# Designing a nanobody against a bacterial DUF4258 domain-containing protein

Target sequence: MITLEKTRKHFIENKVLYTSHAKHEMETDEFGSIKEEEVFQAVVNGEIIEAYKTDKPYPSVLINGKTIKNRPLHIVCSYSPENDIVIIITVYHPNPALWISFRRRK

Starting nanobody, numbered sequentially along the chain: EVQLVESGGGLVQAGESLRLSCAASGSIGLILDMGWYRQPPGKQREGVAAIKFHGNTKYAESVKGRFAISKANAKNTVYLQMNSLRPEDTAVYYCKVEDYGGEYWGQGTQVTVSS

Backbone model:
């Protein structure tokens, strides 16, 4: 299971891969585009709020964090042990109409 | 291998309702998007409704107010409640499910609405 400490280390070491889905969601987010630097900011101060132990091909987690400008971000990521790389599966600005304090689903 | 099983189609009269379901099974990962498409007779496949991982929904203009999409994450299942059906809703309905590795399509379920 991936940890925040490992994820932060992989960002620092540039061992992160964004999927095509993640890049598309970042470019088209309804609250404005999301830059990769904002993703790292949110990971640095984030917390894991859900875990998906049965995700394929690797288990994944949902991270809730904020950019330095206080923008909330949700990041779904996993770890590929074969490639020693963190995979960013999706990123979005959580809709406050659908989330309680950006931590729990309504 | 991933399999999608649609159910709930059939023949109904105009004004009646149907509820479609689509269950994803096999080696599917975390589902990012789920949706329903339809192919009316002699026409191209068109989007009907979609629901994203984060819960946002989208609807084709022709079905807004009549159709409602929902999901049960624990069951990897998406539903389409179709109310106030019209003859022009007659089509083969396909579910689509996307994980980060790709997208998957069901084989389709026939919906026929007679006047």
């Amino acid at each position: 299971m991936i940890t925040l400490e490992k994820t932060r280390k992989h960002f620092i070491e540039n061992k992160v891969l964004y999927t095509s889905h993640a890049k598309h969601e970042m470019e088209t987010d309804e609250f404005g585009s999301i830059k990769e630097e904002e993703v790292f900011q949110a990971v640095v101060n984030g917390e894991i709020i859900e875990a998906y132990k049965t995700d394929k091909p690797y288990p994944s987690v949902l991270i809730n964090g904020k950019t330095i400008k206080n923008r909330p971000l949700h990041i779904v990521c996993s770890y590929s042990p074969e490639n020693d790389i963190v995979i960013i599966i999706t990123v979005y600005h959580p809709n406050p109409a659908l989330w309680i304090s950006f931590r729990r689903r309504k | 291998e991933v399999q999608l099983v649609e159910s709930g189609g059939g023949l109904v009269q105009a004004g009646e309702s149907l509820r479609l379901s689509c269950a994803a099974s096999g080696s599917i990962g975390l589902i990012l998007d789920m949706g329903w498409y339809r192919q009316p007779p002699g026409k191209q496949r068109e989007g009907v409704a979609a629901i994203k991982f984060h819960g946002n929904t989208k609807y084709a203009e022709s079905v807004k107010g009549r159709f409602a999409i929902s999901k049960a994450n624990a069951k990897n299942t998406v539903y389409l409640q179709m109310n106030s059906l019209r003859p022009e809703d007659t089509a083969v309905y396909y579910c689509k499910v996307e994980d980060y590795g790709g997208e998957y399509w069901g084989q389709g379920t026939q919906v026929t609405v007679s006047s």

All structures and binding outcomes here are computed predictions, not measurements.

## CDR2 and CDR1

The H54F variant is predicted to bind the target worse and is dropped. In the parent sequence, CDR2's His54 rests against target Tyr92. Phenylalanine keeps a ring but has no polar nitrogens. The design has no reliable bound position, so the cause of the loss is unclear.

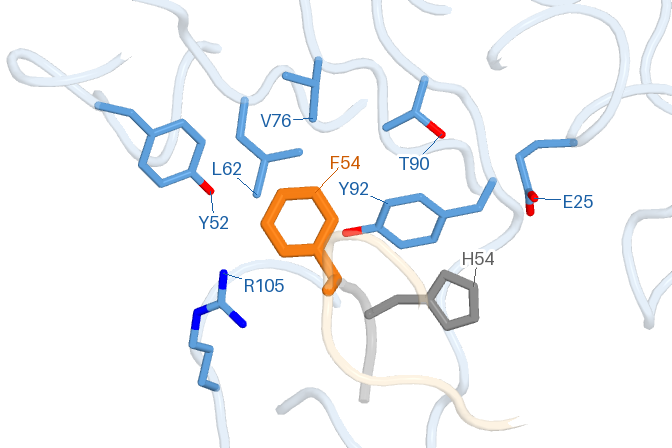
H54F near target Tyr92 and Arg105, with the old side chain gray, the new one orange and target residues blue. Only one of the repeated predictions is pictured each time, with dashes for its possible hydrogen bonds; the text goes by what most predictions agree on, which may be fewer bonds.

With D33E, F53N and N56G together, the binder is expected to bind less readily, so the parent sequence stands. The changes lengthen an acid already near target Glu25, remove the ring lying against target Tyr52, Val76 and Tyr92, and delete the side chain bonded to target Glu30. No dependable complex emerges, and no single change can be blamed.

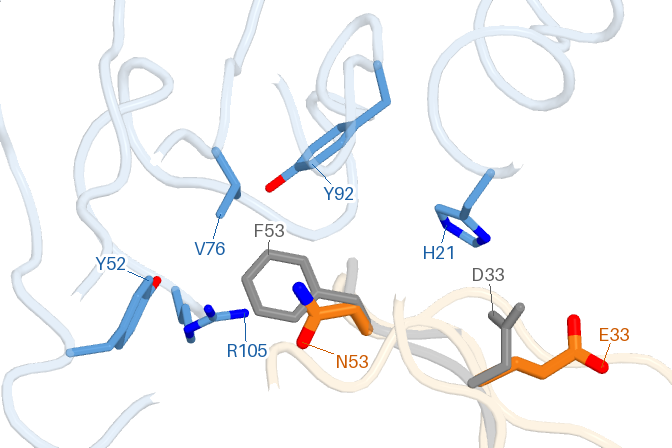
F53N and D33E laid onto the earlier design's pose, with target His21, Tyr52, Val76 and Tyr92.

For the N56S variant, predicted binding improves, and it becomes the parent sequence. Serine keeps asparagine's hydrogen bond to target Glu30. Binder Phe53 gains a backbone hydrogen bond to target Arg105, although framework Lys71 now approaches that same positive residue. The shorter side chain may let CDR2 settle more comfortably.

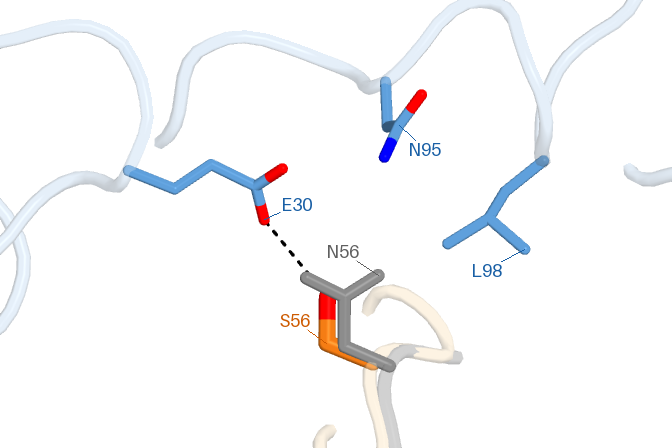
N56S with target Glu30, Asn95 and Leu98.

Status of D33S: predicted affinity falls far below that of the parent sequence. CDR1's Asp33 only grazes target His21, yet with serine the binder cannot be placed reliably. So slight a contact does not explain the loss.

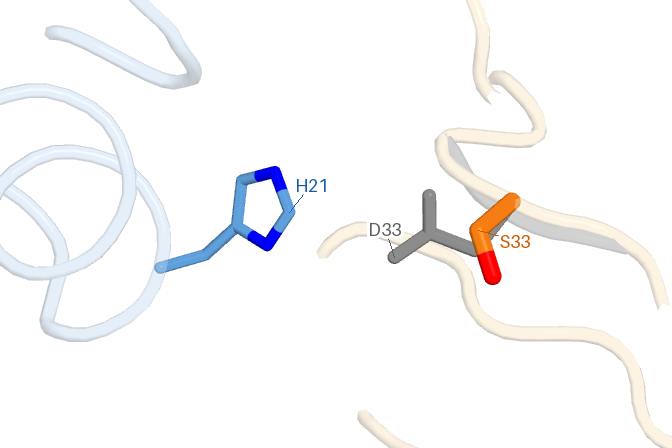
D33S beside target His21.

The G29S change compromises modelled affinity. CDR1's Gly29 brushes target Asp55 and Lys56. Serine adds a hydrogen bond to the backbone of that lysine, but binder Leu30 loses its packing against target Asp55. A side chain here may displace the loop.

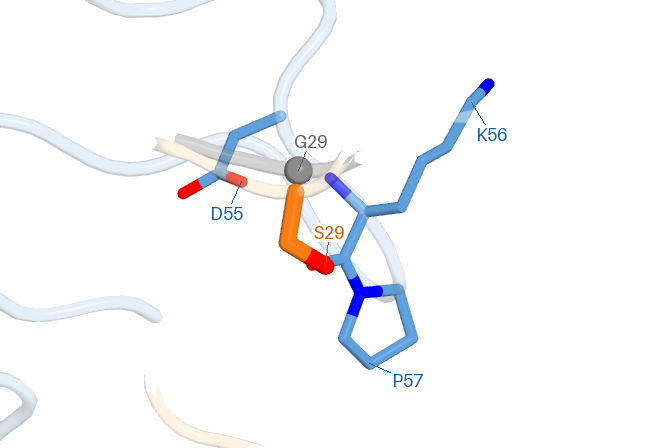
G29S with target Asp55, Lys56 and Pro57.

## CDR3 and the other binding loops

Think of H54G, D99A and Y100W together as a predicted upgrade to binding; all three enter the parent sequence. In CDR3, Tyr100 lies against target Thr19, Pro57 and Ile89. Tryptophan gives up Thr19, keeps the others and reaches target Tyr58, Ser78 and Ile87, a largely nonpolar patch that plausibly suits its broader ring.

Binder position 54 trades packing against target Tyr92 for a backbone hydrogen bond to target Trp99, while binder position 99 makes no lasting contact before or after. The gain belongs to the combination, since no change is isolated.

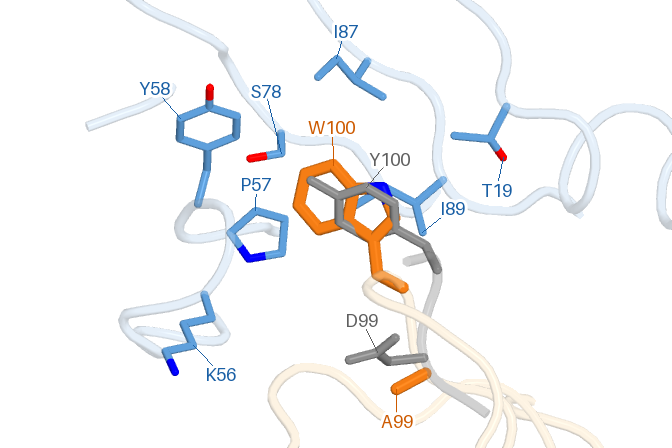
Y100W and D99A with target Thr19, Pro57, Tyr58, Ser78, Ile87 and Ile89.

The S27R variant is a keeper, computed to bind the target better. CDR1's Ser27 hardly meets target Lys56, whereas Arg27 forms a backbone hydrogen bond with it. Both side chains are positive, so the benefit more likely comes from loop placement than from charge.

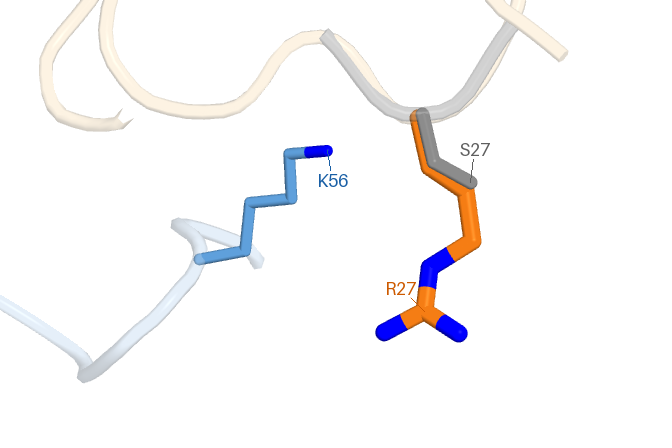
S27R beside target Lys56.

With F53Y, the binder is predicted to bind much less readily, so CDR2 keeps Phe53. Tyrosine still rests against target Val76 and Tyr92, but it hydrogen-bonds to target Tyr52 instead of packing there, and the backbone bond to target Arg105 disappears. In CDR1, Leu30 leaves target Tyr52, and Arg27 loses its bond to target Lys56 while their like charges draw close. Binder Lys52 gains packing against target Glu25, evidently too little to compensate. The hydroxyl seems to disturb a snug hydrophobic fit.

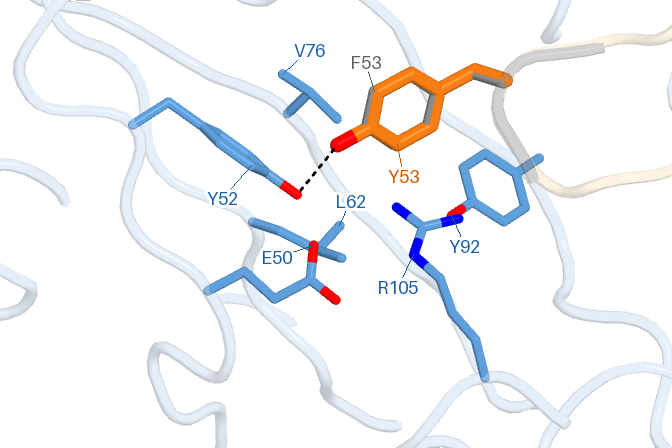
F53Y among target Tyr52, Val76, Tyr92 and Arg105.

For the design with G54D, S56G and Y104R, computed binding deteriorates sharply. In the parent sequence, Gly54 bonds to target Trp99, Ser56 bonds to target Glu30, and CDR3's Tyr104 skims target Lys56. Losing the serine hydroxyl or adding either charge could hurt, but there is no trustworthy complex, and the effects cannot be separated.

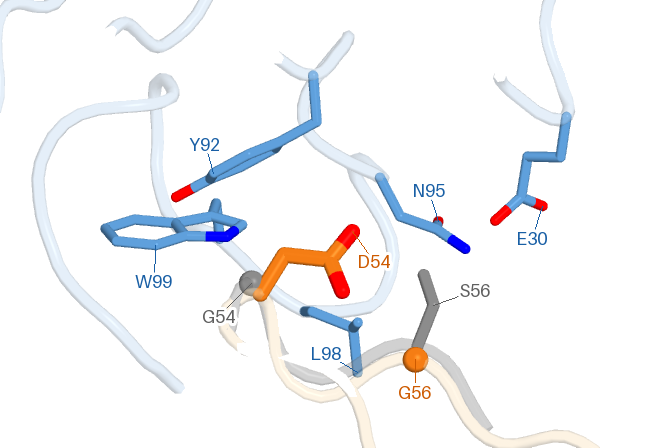
G54D and S56G with target Glu30, Tyr92 and Trp99.

## CDR1 and CDR2 around target Lys56, His21 and Tyr52

Status of G29W: predicted affinity is greatly diminished. Where glycine makes only glancing contact, tryptophan presses against target Lys56 and Pro57. However, binder Arg27 loses its backbone bond to target Lys56, and binder Leu30 leaves target Tyr52. As with serine, a new contact here appears to come at the neighbours' expense.

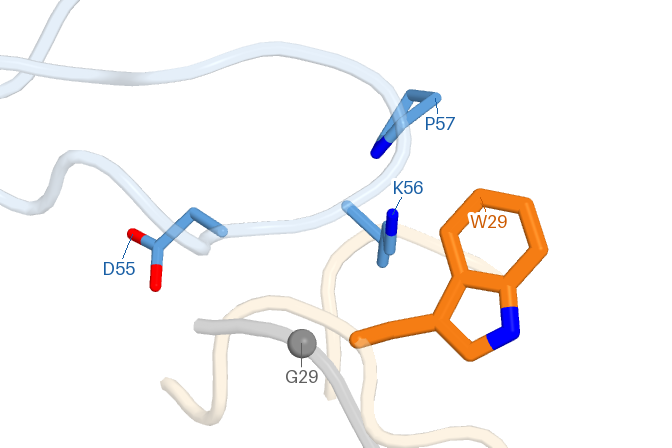
G29W with target Asp55, Lys56 and Pro57.

The L32H change severely compromises expected affinity. CDR1's Leu32 sits against target His21 and Ile89. Histidine packs with and hydrogen-bonds to the former but leaves the latter. Binder Glu98 loses its own bond to target His21, and binder Arg27 exchanges its bond to target Lys56 for a like-charge approach. Binder Leu30 does gain target Val76. The polar ring may compete with binder Glu98 while giving up useful hydrophobic contact.

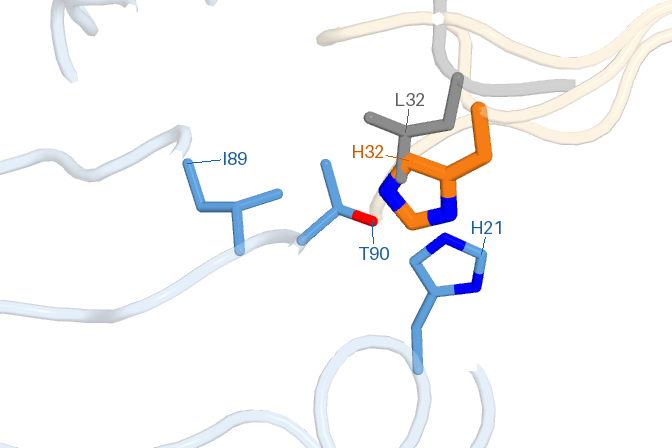
L32H with target His21, Ile89 and Thr90.

Think of F53L as a large downgrade to predicted binding. Leucine preserves the packing against target Val76 and Tyr92 and the backbone bond to target Arg105, but no longer reaches target Tyr52. Tyrosine loses that same packing, which suggests that this site needs both the reach and the nonpolar edge of phenylalanine.

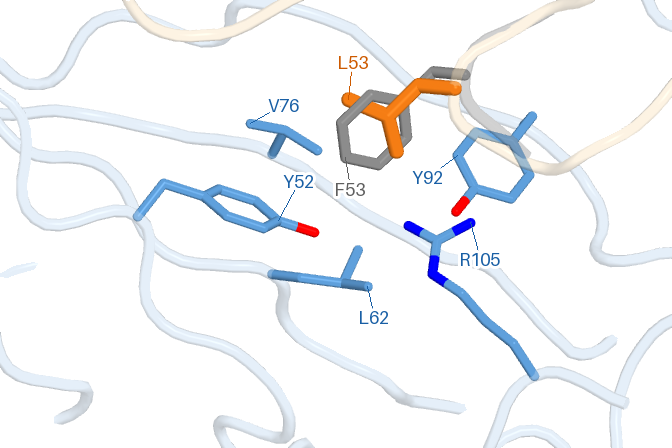
F53L among target Tyr52, Val76, Tyr92 and Arg105.

The D33L variant is modelled to bind far worse and is dropped. Leucine removes the apparent repulsion between binder Asp33 and target Glu25, but finds no stable contact. Binder Glu98 loses its bond to target His21, and binder Arg27 nears the positive charge of target Lys56. Since serine also fares badly, aspartate may help organize the binder's own loops.

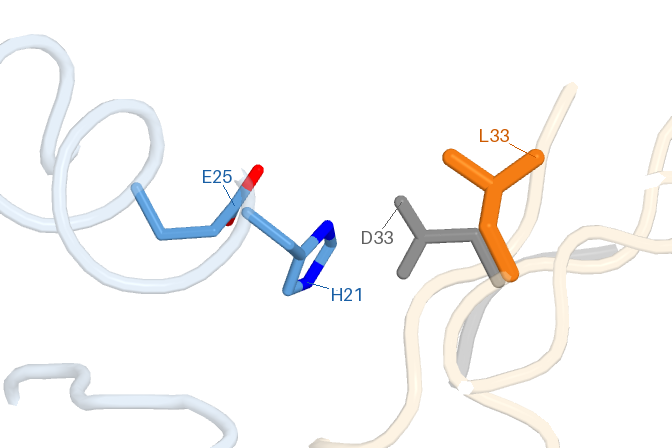
D33L with target His21 and Glu25.

## Contacts across the three loops

With R27Q, S56N and W100L together, the binder is expected to bind far less readily. Gln27 lacks arginine's backbone bond to target Lys56, and Leu100 retains only target Ile89 from tryptophan's broad patch. Binder Asn56 bonds to target Asn95 as well as Glu30, although serine outperforms it in the earlier single change. All three changes could contribute.

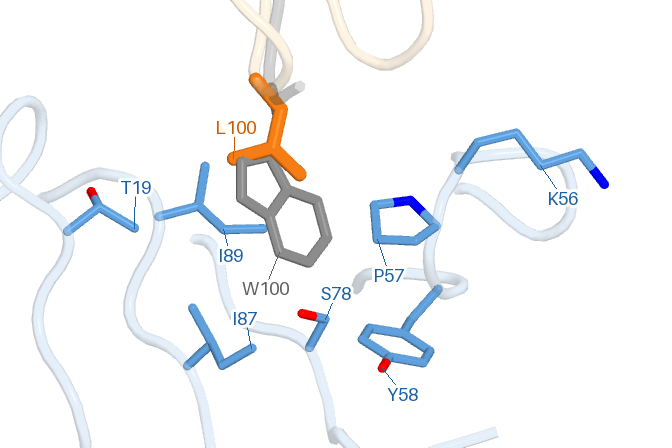
W100L with target Pro57, Tyr58, Ser78, Ile87 and Ile89.

For the G29P variant, predicted binding deteriorates steeply. Of glycine's light contacts with target Asp55 and Lys56, proline keeps only the latter, and binder Arg27 loses its backbone bond to that lysine. Serine, tryptophan and proline each cost a neighbouring contact, so CDR1 probably depends on glycine's small size or backbone freedom.

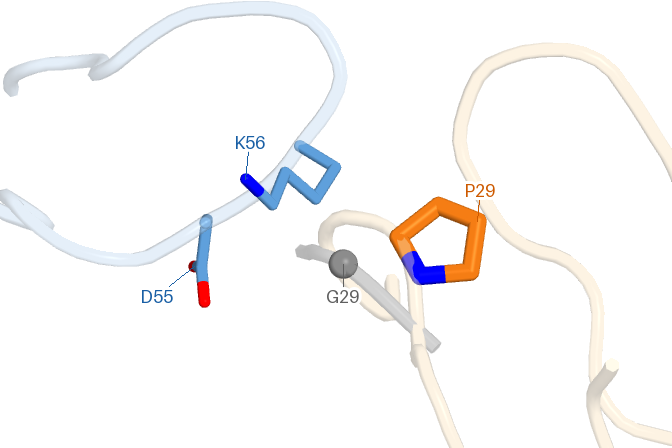
G29P with target Asp55 and Lys56.

Status of K52Y: computed affinity is far lower than that of the parent sequence. CDR2's Lys52 forms a salt bridge with target Glu25. The uncharged tyrosine instead lies against target His21, and the binder docks differently, suggesting that the charge pair helps set its orientation.

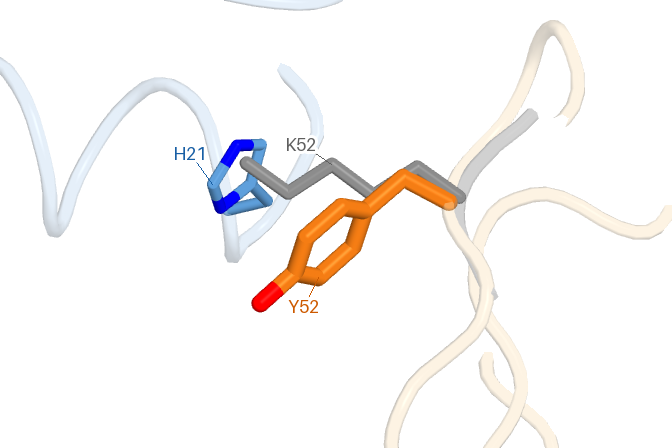
K52Y beside target His21, with the old binder laid onto the new pose.

## The whole interface

The best design carries S27R, H54G, N56S, D99A and Y100W. It is predicted to bind far better than the starting nanobody, with a confidently modelled interface.

Final sequence: EVQLVESGGGLVQAGESLRLSCAASGRIGLILDMGWYRQPPGKQREGVAAIKFGGSTKYAESVKGRFAISKANAKNTVYLQMNSLRPEDTAVYYCKVEAWGGEYWGQGTQVTVSS

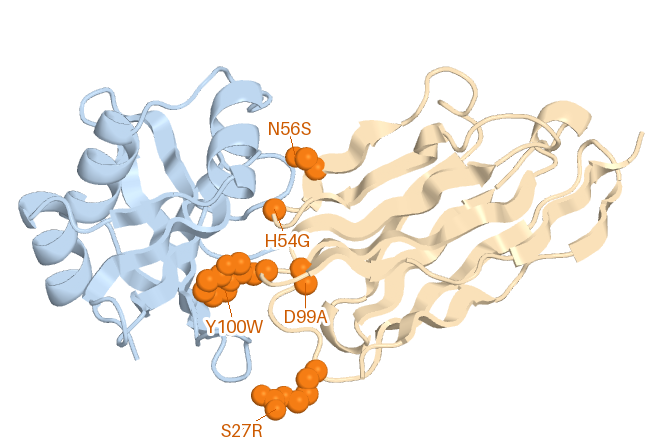
The final complex, with the target pale blue, the binder pale orange and side chains that differ from the start as orange spheres.

The predictions favor a binder with hydrophobic side chains against the target's strands and nearby loops: Phe53 on target Tyr52, Val76 and Tyr92, Leu30 on target Tyr52, Asp55 and Ile89, and Leu32 between target Ile89 and the helical His21. Binder Trp100 covers the patch around target Pro57 and Ile87, though its gain is seen only together with Gly54 and Ala99.

For polar contacts, they favor a positive Lys52 facing target Glu25, a short Ser56 bonding to target Glu30, and Glu98 bonding to target His21. In CDR1, they favor Arg27 with its backbone bond, a flexible Gly29, and Asp33 despite the nearby target acid.

They disfavor a side chain at binder position 29, a polar ring at 32, removing the charge at 33 or 52, and adding a hydroxyl or losing the ring at 53. Changes that win one contact while loosening established ones repeatedly lower predicted affinity.